The binder covers an exposed β-strand on a gammaproteobacterial ribokinase, along with parts of the neighbouring helices and the loop at the end of the modelled chain. It is a 66-residue minibinder whose third strand pairs with that target strand, backbone to backbone. All structures and binding outcomes here come from computer prediction, and none from measurement.

The target sequence: MQNAGSLVVLGSINADHILNLQSFPTPGETVTGNHYQVAFGGKGANQAVAAGRSGANIAFIACTGDDSIGESVRQQLATDNIDITPVSVIKGESTGVALIFVNGEGENVIGIHAGANAALSRRWWKRNVSVLPTRQHY

The starting design: MYYKIIVTVTEEAKYNYDVEGKIYEITEDGPRLIVLMSSPPIATLEEAERVAREVQEAFSEEVKRR

The predicted pose of the binder on its target:
Amino acid sequence: MQNAGSLVVLGSINADHILNLQSFPTPGETVTGNHYQVAFGGKGANQAVAAGRSGANIAFIACTGDDSIGESVRQQLATDNIDITPVSVIKGESTGVALIFVNGEGENVIGIHAGANAALSRRWWKRNVSVLPTRQHY
Amino acid sequence: MYYKIIVTVTEEAKYNYDVEGKIYEITEDGPRLIVLMSSPPIATLEEAERVAREVQEAFSEEVKRR
């Protein structure tokens, strides 16, 4: 291992669908929002991008689906000089999704579908033990 | 050189908790962040605290390997 300044980032990759509206709808209500955007996000992805753009050596451990959204996110991450080799493509799964309502006071309500992110759960270290700096015996 | 683990639970909004885990390598030149983990949004404090304990345990095992 040559990267004494290396950083490993573990976290989610989402497609975030964000609707700004004045107030949250109640059951049965239709509320018209005033702004809508889709962002490729997830805290893990955002942190990895920020660090990579700052010149750090980043390895990003995450999961996407084998869908078109997942492919787009992986391509974008690669252009940001992040080592995406540890980003796993989970066959048959969709890339994680967050549906986000933001009201006029800046509060949010979020619905999520974890999708491929669920593959990261308790197994995060199994896949990536060999990519971390090797330690001498205790 | 030694390592420091920080695991934080933050309430971003009602029913929206985040867990963040960090491992720092502490050297003569100061702390250097070597691992950063972020959870997806978590609906309850109880679940967020459970996730935080799991992150602490995993990071403790990783530090022991070093």

Each candidate is made from the running best, initially the starting design, and compared with it. Residues belong to the binder unless marked as the target's.

What does p.Lys64Arg do?

Computed binding stays about level, and the edit is set aside. Position 64, in the binder's helix, has no steady contact with the target as either lysine or arginine. The pose shifts, but the exchange keeps the charge and finds no partner.

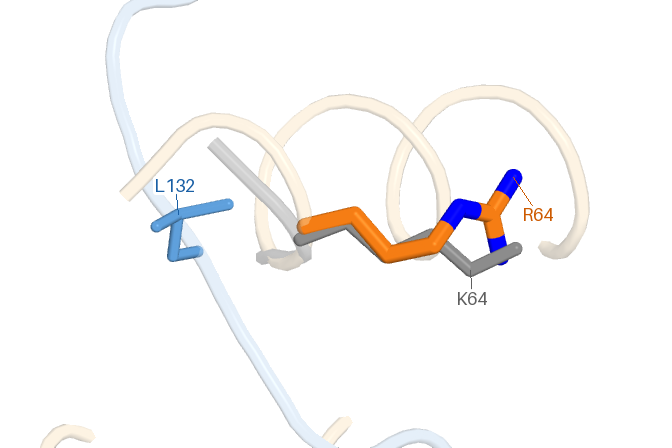
Close-up of p.Lys64Arg with target Leu132, the old binder laid onto the new pose, showing the old side chain in gray, the new in orange and the target in blue. In every panel, a dashed line is a polar contact in that particular model; the discussion ignores those that don't recur across predictions.

How does p.Leu33His + p.Val35Ser + p.Ser39Asp fare?

Computed binding goes down sharply, so the starting design stays. All three edits lie in the pairing strand. His33 still rests against target Leu7 and Ser35 against target Trp125, but polar groups now stand where hydrocarbon met those hydrophobic side chains. That mismatch may outweigh the new salt bridge from Asp39 to target Arg122, though the edits cannot be judged separately.

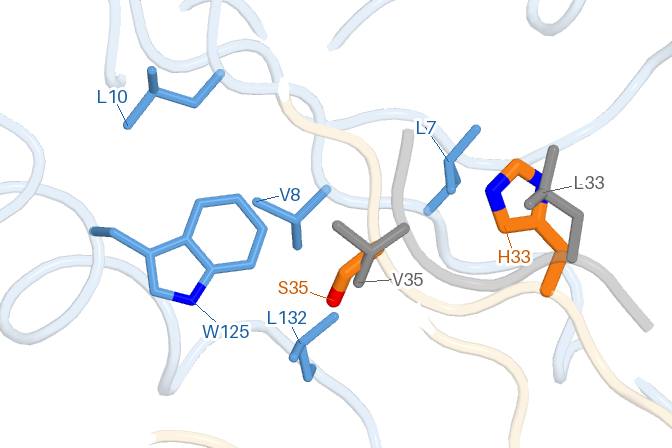
Edits p.Leu33His + p.Val35Ser with target Leu7, Val8 and Trp125.

What comes of p.Leu36Tyr + p.Pro41Val?

There is no clear change in computed binding, and neither edit is kept. Tyr36 preserves the strand's backbone hydrogen bonds to target Val8 and Leu10 and adds contact with target Val9. In the following loop, Val41 settles against target Ile112, which proline only grazed. Ser38, however, loses its hydrogen bond to target Gln47, perhaps offsetting the extra packing.

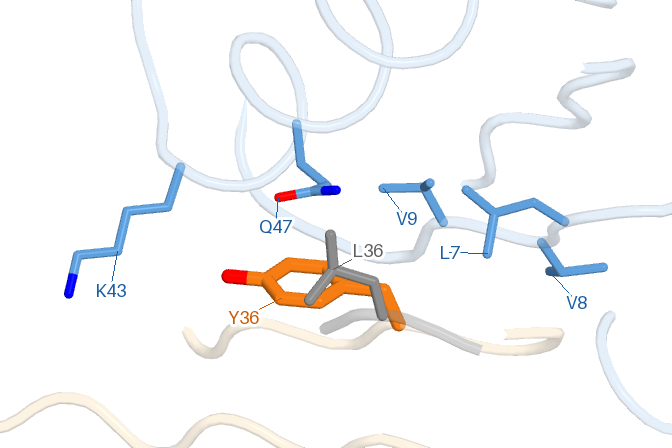
Edit p.Leu36Tyr with target Val8, Val9 and Gln47.

Where does p.Tyr3Glu + p.Glu62Met + p.Arg66Tyr lead?

It leaves computed binding about where it was and is dropped. Previously unengaged, position 3 in the first strand now forms a salt bridge with target Arg135, and position 62 in the helix meets target Leu132. Terminal Tyr66 lies against both but gives up a backbone hydrogen bond to target Arg135. The pose shifts and Phe59 leaves target Trp125, so gains and losses may cancel.

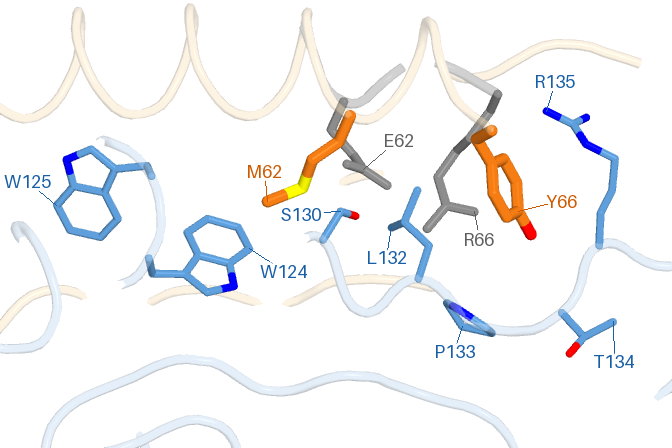
Edits p.Glu62Met + p.Arg66Tyr with target Trp125, Leu132 and Arg135.

What about p.Ser38Gln + p.Ala58Val + p.Arg66Asp?

Computed binding holds steady, and the running best is unchanged. On the pairing strand, Gln38 keeps serine's contacts and also reaches target Gly44. In the helix, the larger Val58 touches target Lys126 as well as Trp125. Asp66 loses arginine's hold on target Arg135 and only brushes target Thr134, a reminder that an opposite charge does not guarantee a salt bridge.

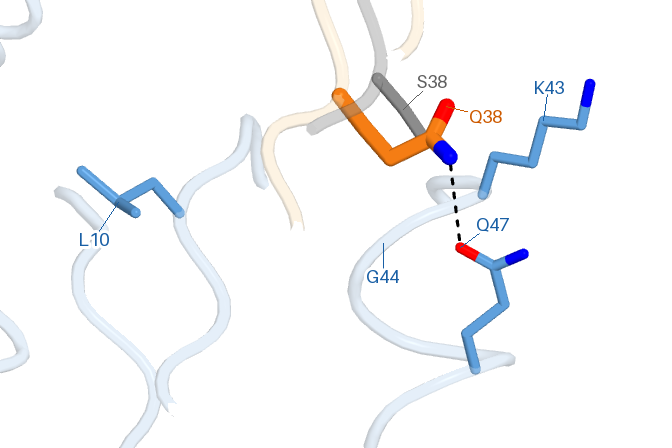
Edit p.Ser38Gln with target Lys43, Gly44 and Gln47.

How does the design respond to p.Ser38Asn + p.Lys64Arg?

With computed binding much the same, this candidate is passed over. Asn38 keeps the backbone pairing with target Leu10 but lacks the hydrogen bond to target Gln47, while Arg64 again finds no partner. The pose shifts, and Ala58 and Phe59 leave target Trp125. The contacts do not explain why these losses cost so little.

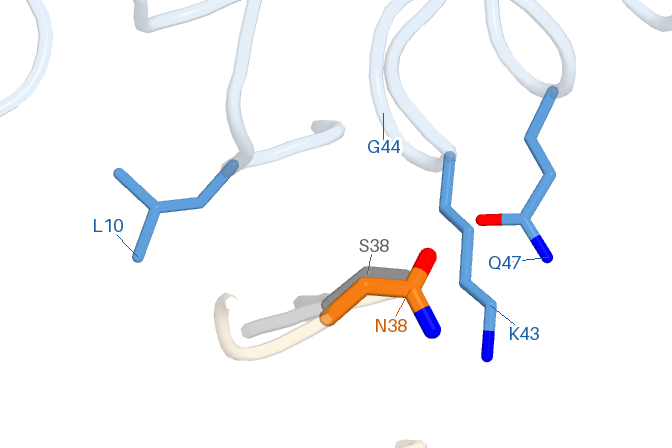
Edit p.Ser38Asn with target Leu10, Lys43 and Gln47.

What happens with p.Asp18Glu + p.Ser38Thr?

Computed binding hardly moves, and the starting design remains. In the second strand, Glu18 loses aspartate's salt bridge to target Lys43 despite having the same charge. In the shifted pose, Thr38 sits against target Gly44 and hydrogen-bonds to its backbone instead of to target Gln47, which may compensate.

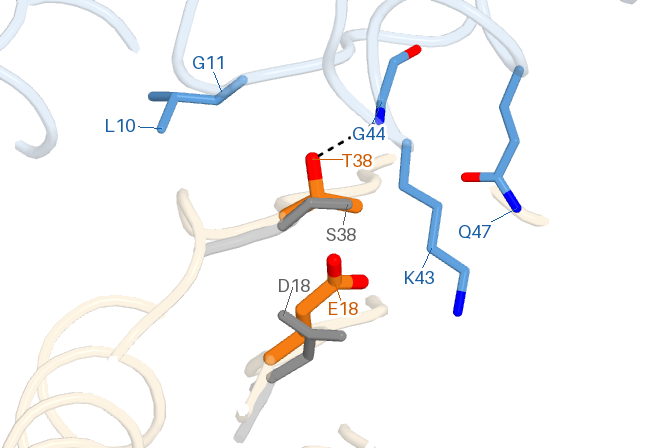
Edits p.Asp18Glu + p.Ser38Thr with target Lys43, Gly44 and Gln47.

What is the effect of p.Glu62Asn?

Computed binding goes up, making this candidate the running best. Glutamate at this helix position had no steady contact, whereas asparagine hydrogen-bonds to the backbone of target Val129. An amide can donate a hydrogen bond where a carboxylate cannot, which probably suits the exposed backbone of this target loop. The pose also shifts, with Val55 meeting target Trp125 as Phe59 leaves it.

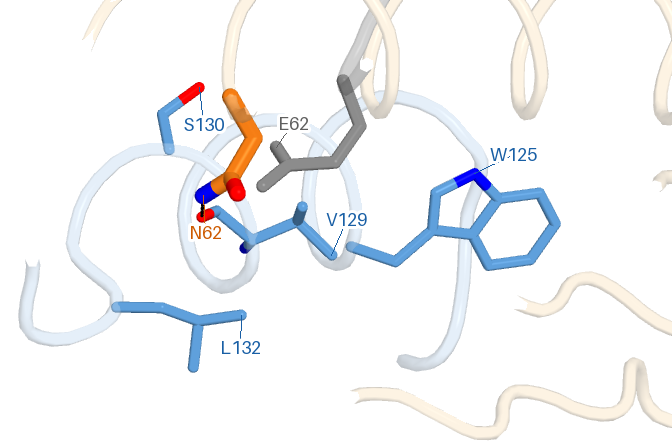
Edit p.Glu62Asn with target Trp125, Val129 and Ser130.

How does p.Glu20Gln + p.Leu36Phe + p.Met37Tyr compare?

It roughly ties the running best in computed binding and is not adopted. Gln20, in the second strand, loses the hydrogen bond to target Gln47. On the pairing strand, Phe36 keeps leucine's contacts, while Tyr37 holds target Leu10 but lets go of target Trp125. Possibly in compensation, the shifted pose brings Ile23 and Val35 onto target Leu132 and lets Asn62 bond to the backbone of target Val131.

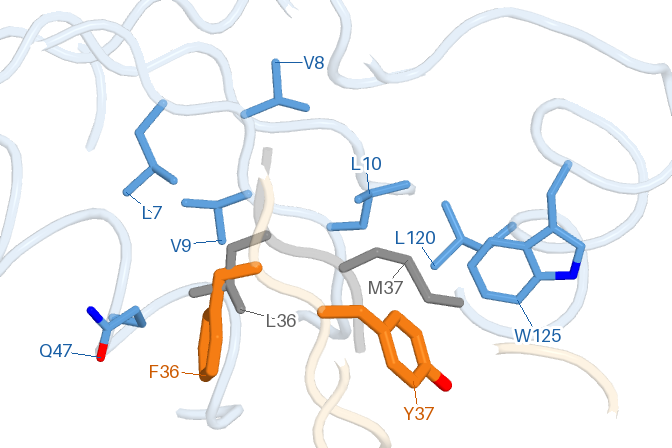
Edits p.Leu36Phe + p.Met37Tyr with target Leu10, Gln47 and Trp125.

What follows from p.Tyr24Trp + p.Pro40Met?

Computed binding goes up, and both edits join Asn62 in the running best. Loop residue Pro40 only skimmed target Asn117, but the long, flexible methionine lies against target Ser12, Ala114 and Asn117. Elsewhere, Ile23 and Val35 gain target Leu132 and Phe59 gains target Val131, while Glu20 loses its bond to target Gln47. Position 24, in the second strand, has no steady contact before or after, so Met40 offers the more direct explanation, but its share is not isolated.

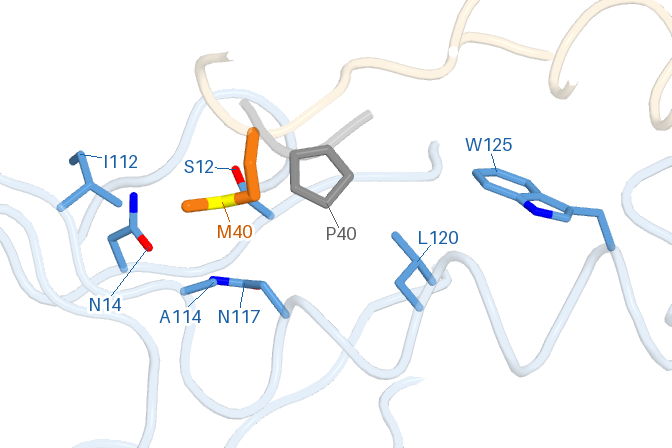
Edit p.Pro40Met with target Ser12, Ala114 and Asn117.

What does p.Met37Ile + p.Glu54Leu bring?

It sends computed binding steeply down and is discarded. Ile37 keeps target Leu10 but trades target Trp125 for Trp124, while Leu54 in the helix presses on target Trp125, which glutamate scarcely reached. The pose shifts, separating Ile23, Ile34 and Val35 from target Leu132, Pro133 and Val131, respectively. Repacking around the tryptophans may pull the binder's sheet off that loop, and either edit could be responsible.

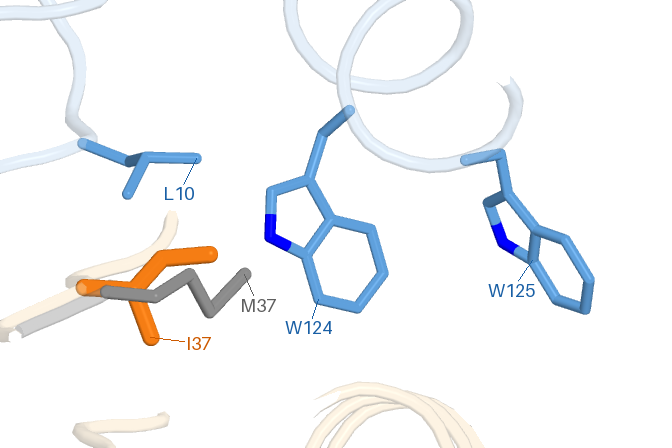
Edit p.Met37Ile with target Leu10, Trp124 and Trp125.

And p.Ile23Asn?

Computed binding goes down a long way, so isoleucine stays. Ile23, in the second strand, rests against target Leu132. The candidate cannot be placed reliably on the target, leaving its contacts unknown. A polar amide may spoil that hydrophobic patch or unsettle the binder's own fold.

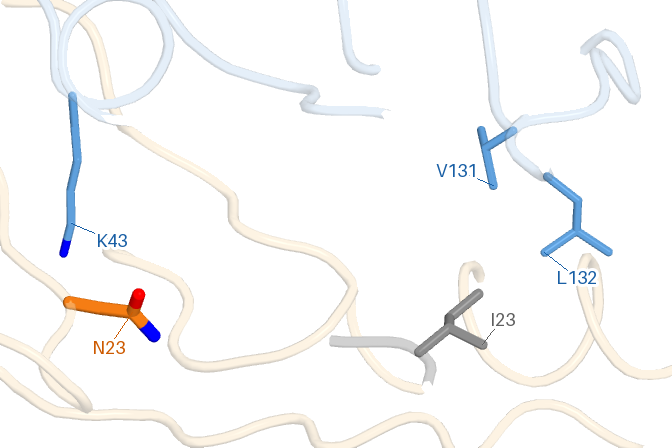
Edit p.Ile23Asn laid onto the earlier design's pose, with target Val131 and Leu132.

How does p.Ile34Val turn out?

Computed binding is essentially unchanged, and the edit is left behind. Valine keeps the pairing strand's backbone bond to target Val8 but, one carbon smaller, no longer reaches target Pro133. Phe59 also slips off target Val131. Neither lost contact appears essential here.

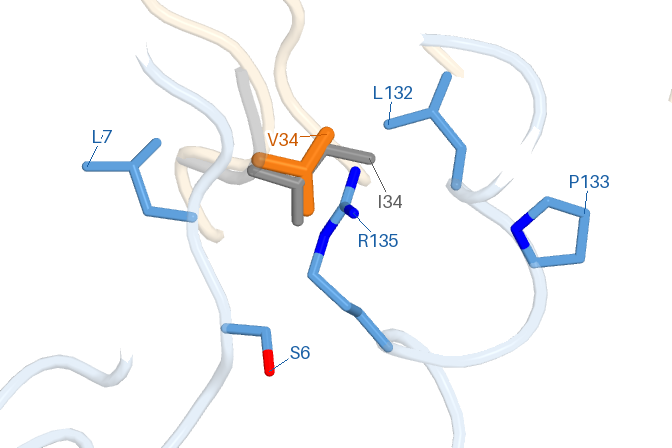
Edit p.Ile34Val with target Leu7, Leu132 and Pro133.

What results from p.Glu11Lys + p.Ser39Thr + p.Ala43Glu?

This candidate takes computed binding up, and all three edits are carried forward. They sit in the first strand, the pairing strand and a loop, respectively, and none touches the target steadily before or after. Glu61 gains contact with target Asn128, but the contacts do not really explain the result. An indirect effect on the binder's shape is possible.

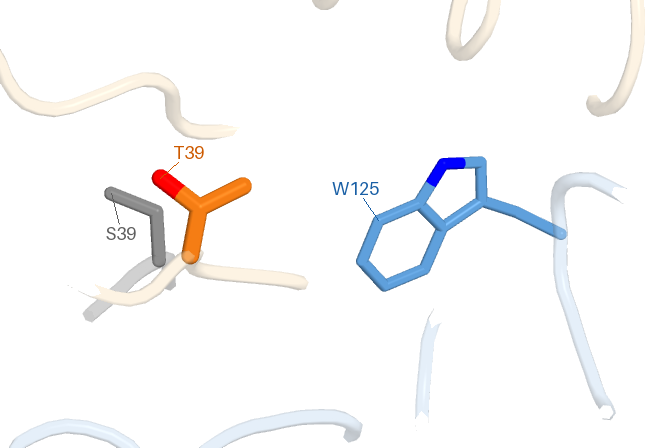
Edit p.Ser39Thr with target Trp125.

Where does p.Ser38Glu leave the design?

Computed binding goes down, and serine is retained. Glu38 still pairs with target Leu10 and touches target Lys43 but loses the hydrogen bond to target Gln47. Although Glu12 gains a salt bridge to target Lys43, Ile23 and Val35 lose target Leu132 and Val131, respectively. On the starting design, candidates with Asn38, which also lacks that hydrogen bond, or the similarly sized Gln38 held level, so negative charge is a plausible cause.

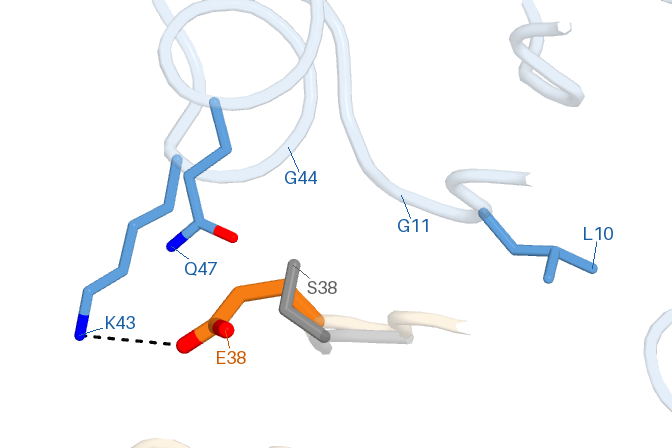
Edit p.Ser38Glu with target Leu10, Lys43 and Gln47.

What is the outcome of p.Asn62Tyr?

The edit brings computed binding down and is not kept. From the helix, Asn62 hydrogen-bonds to the backbone of target Val129 and Val131. Tyrosine lies against target Val129 and Leu132 without those bonds, and the shifted pose costs contacts at Ile23, Val35 and Val55. Its ring is probably too bulky to approach the loop as the short amide does.

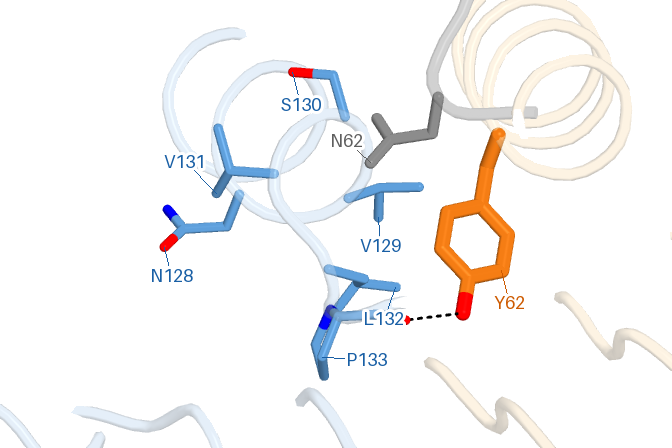
Edit p.Asn62Tyr with target Val129, Val131 and Leu132.

Which design is best overall?

It carries p.Glu11Lys + p.Tyr24Trp + p.Ser39Thr + p.Pro40Met + p.Ala43Glu + p.Glu62Asn. Its computed binding is far above the starting design's, and its interface is predicted with confidence.

Its sequence: MYYKIIVTVTKEAKYNYDVEGKIWEITEDGPRLIVLMSTMPIETLEEAERVAREVQEAFSENVKRR

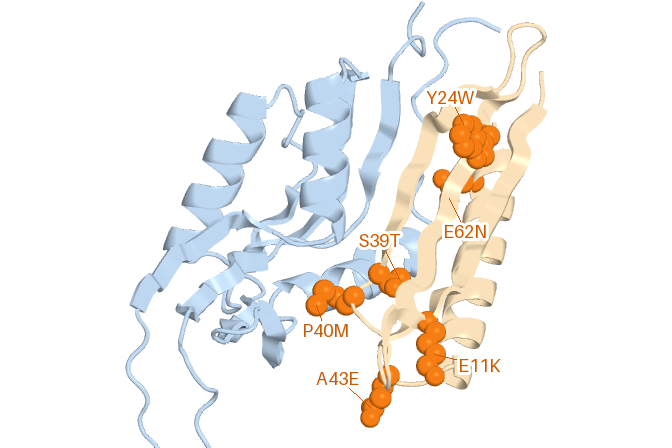
The whole final complex, with the target pale blue, the binder pale orange and side chains that differ from the start as orange spheres.

What does this target want from a binder?

The predictions favor a strand whose positions 34, 36 and 38 pair with the backbone of target Val8 and Leu10. Their side chains have some freedom: valine is tolerated at 34 and, alongside other edits, so are aromatics at 36 and neutral polar residues at 38. Around this pairing they favor hydrophobic side chains, with Leu33 on target Leu7, Met37 on target Leu10 and Trp125, and Ile23 and Val35 on target Leu132. Val55 and Ala58 add further cover for target Trp125.

At the edges, the predictions favor a short amide at 62 that bonds to the backbone of target Val129 and Val131. The best design also has a flexible hydrophobic residue at 40, reaching target Ala114 and Asn117, and aspartate at 18, opposite target Lys43.

They disfavor polar asparagine at 23, charged glutamate at 38 and bulky tyrosine at 62, as well as the combinations p.Leu33His + p.Val35Ser + p.Ser39Asp and p.Met37Ile + p.Glu54Leu. An added contact is not expected to help if it draws the binder's sheet away from target Val131 and Leu132.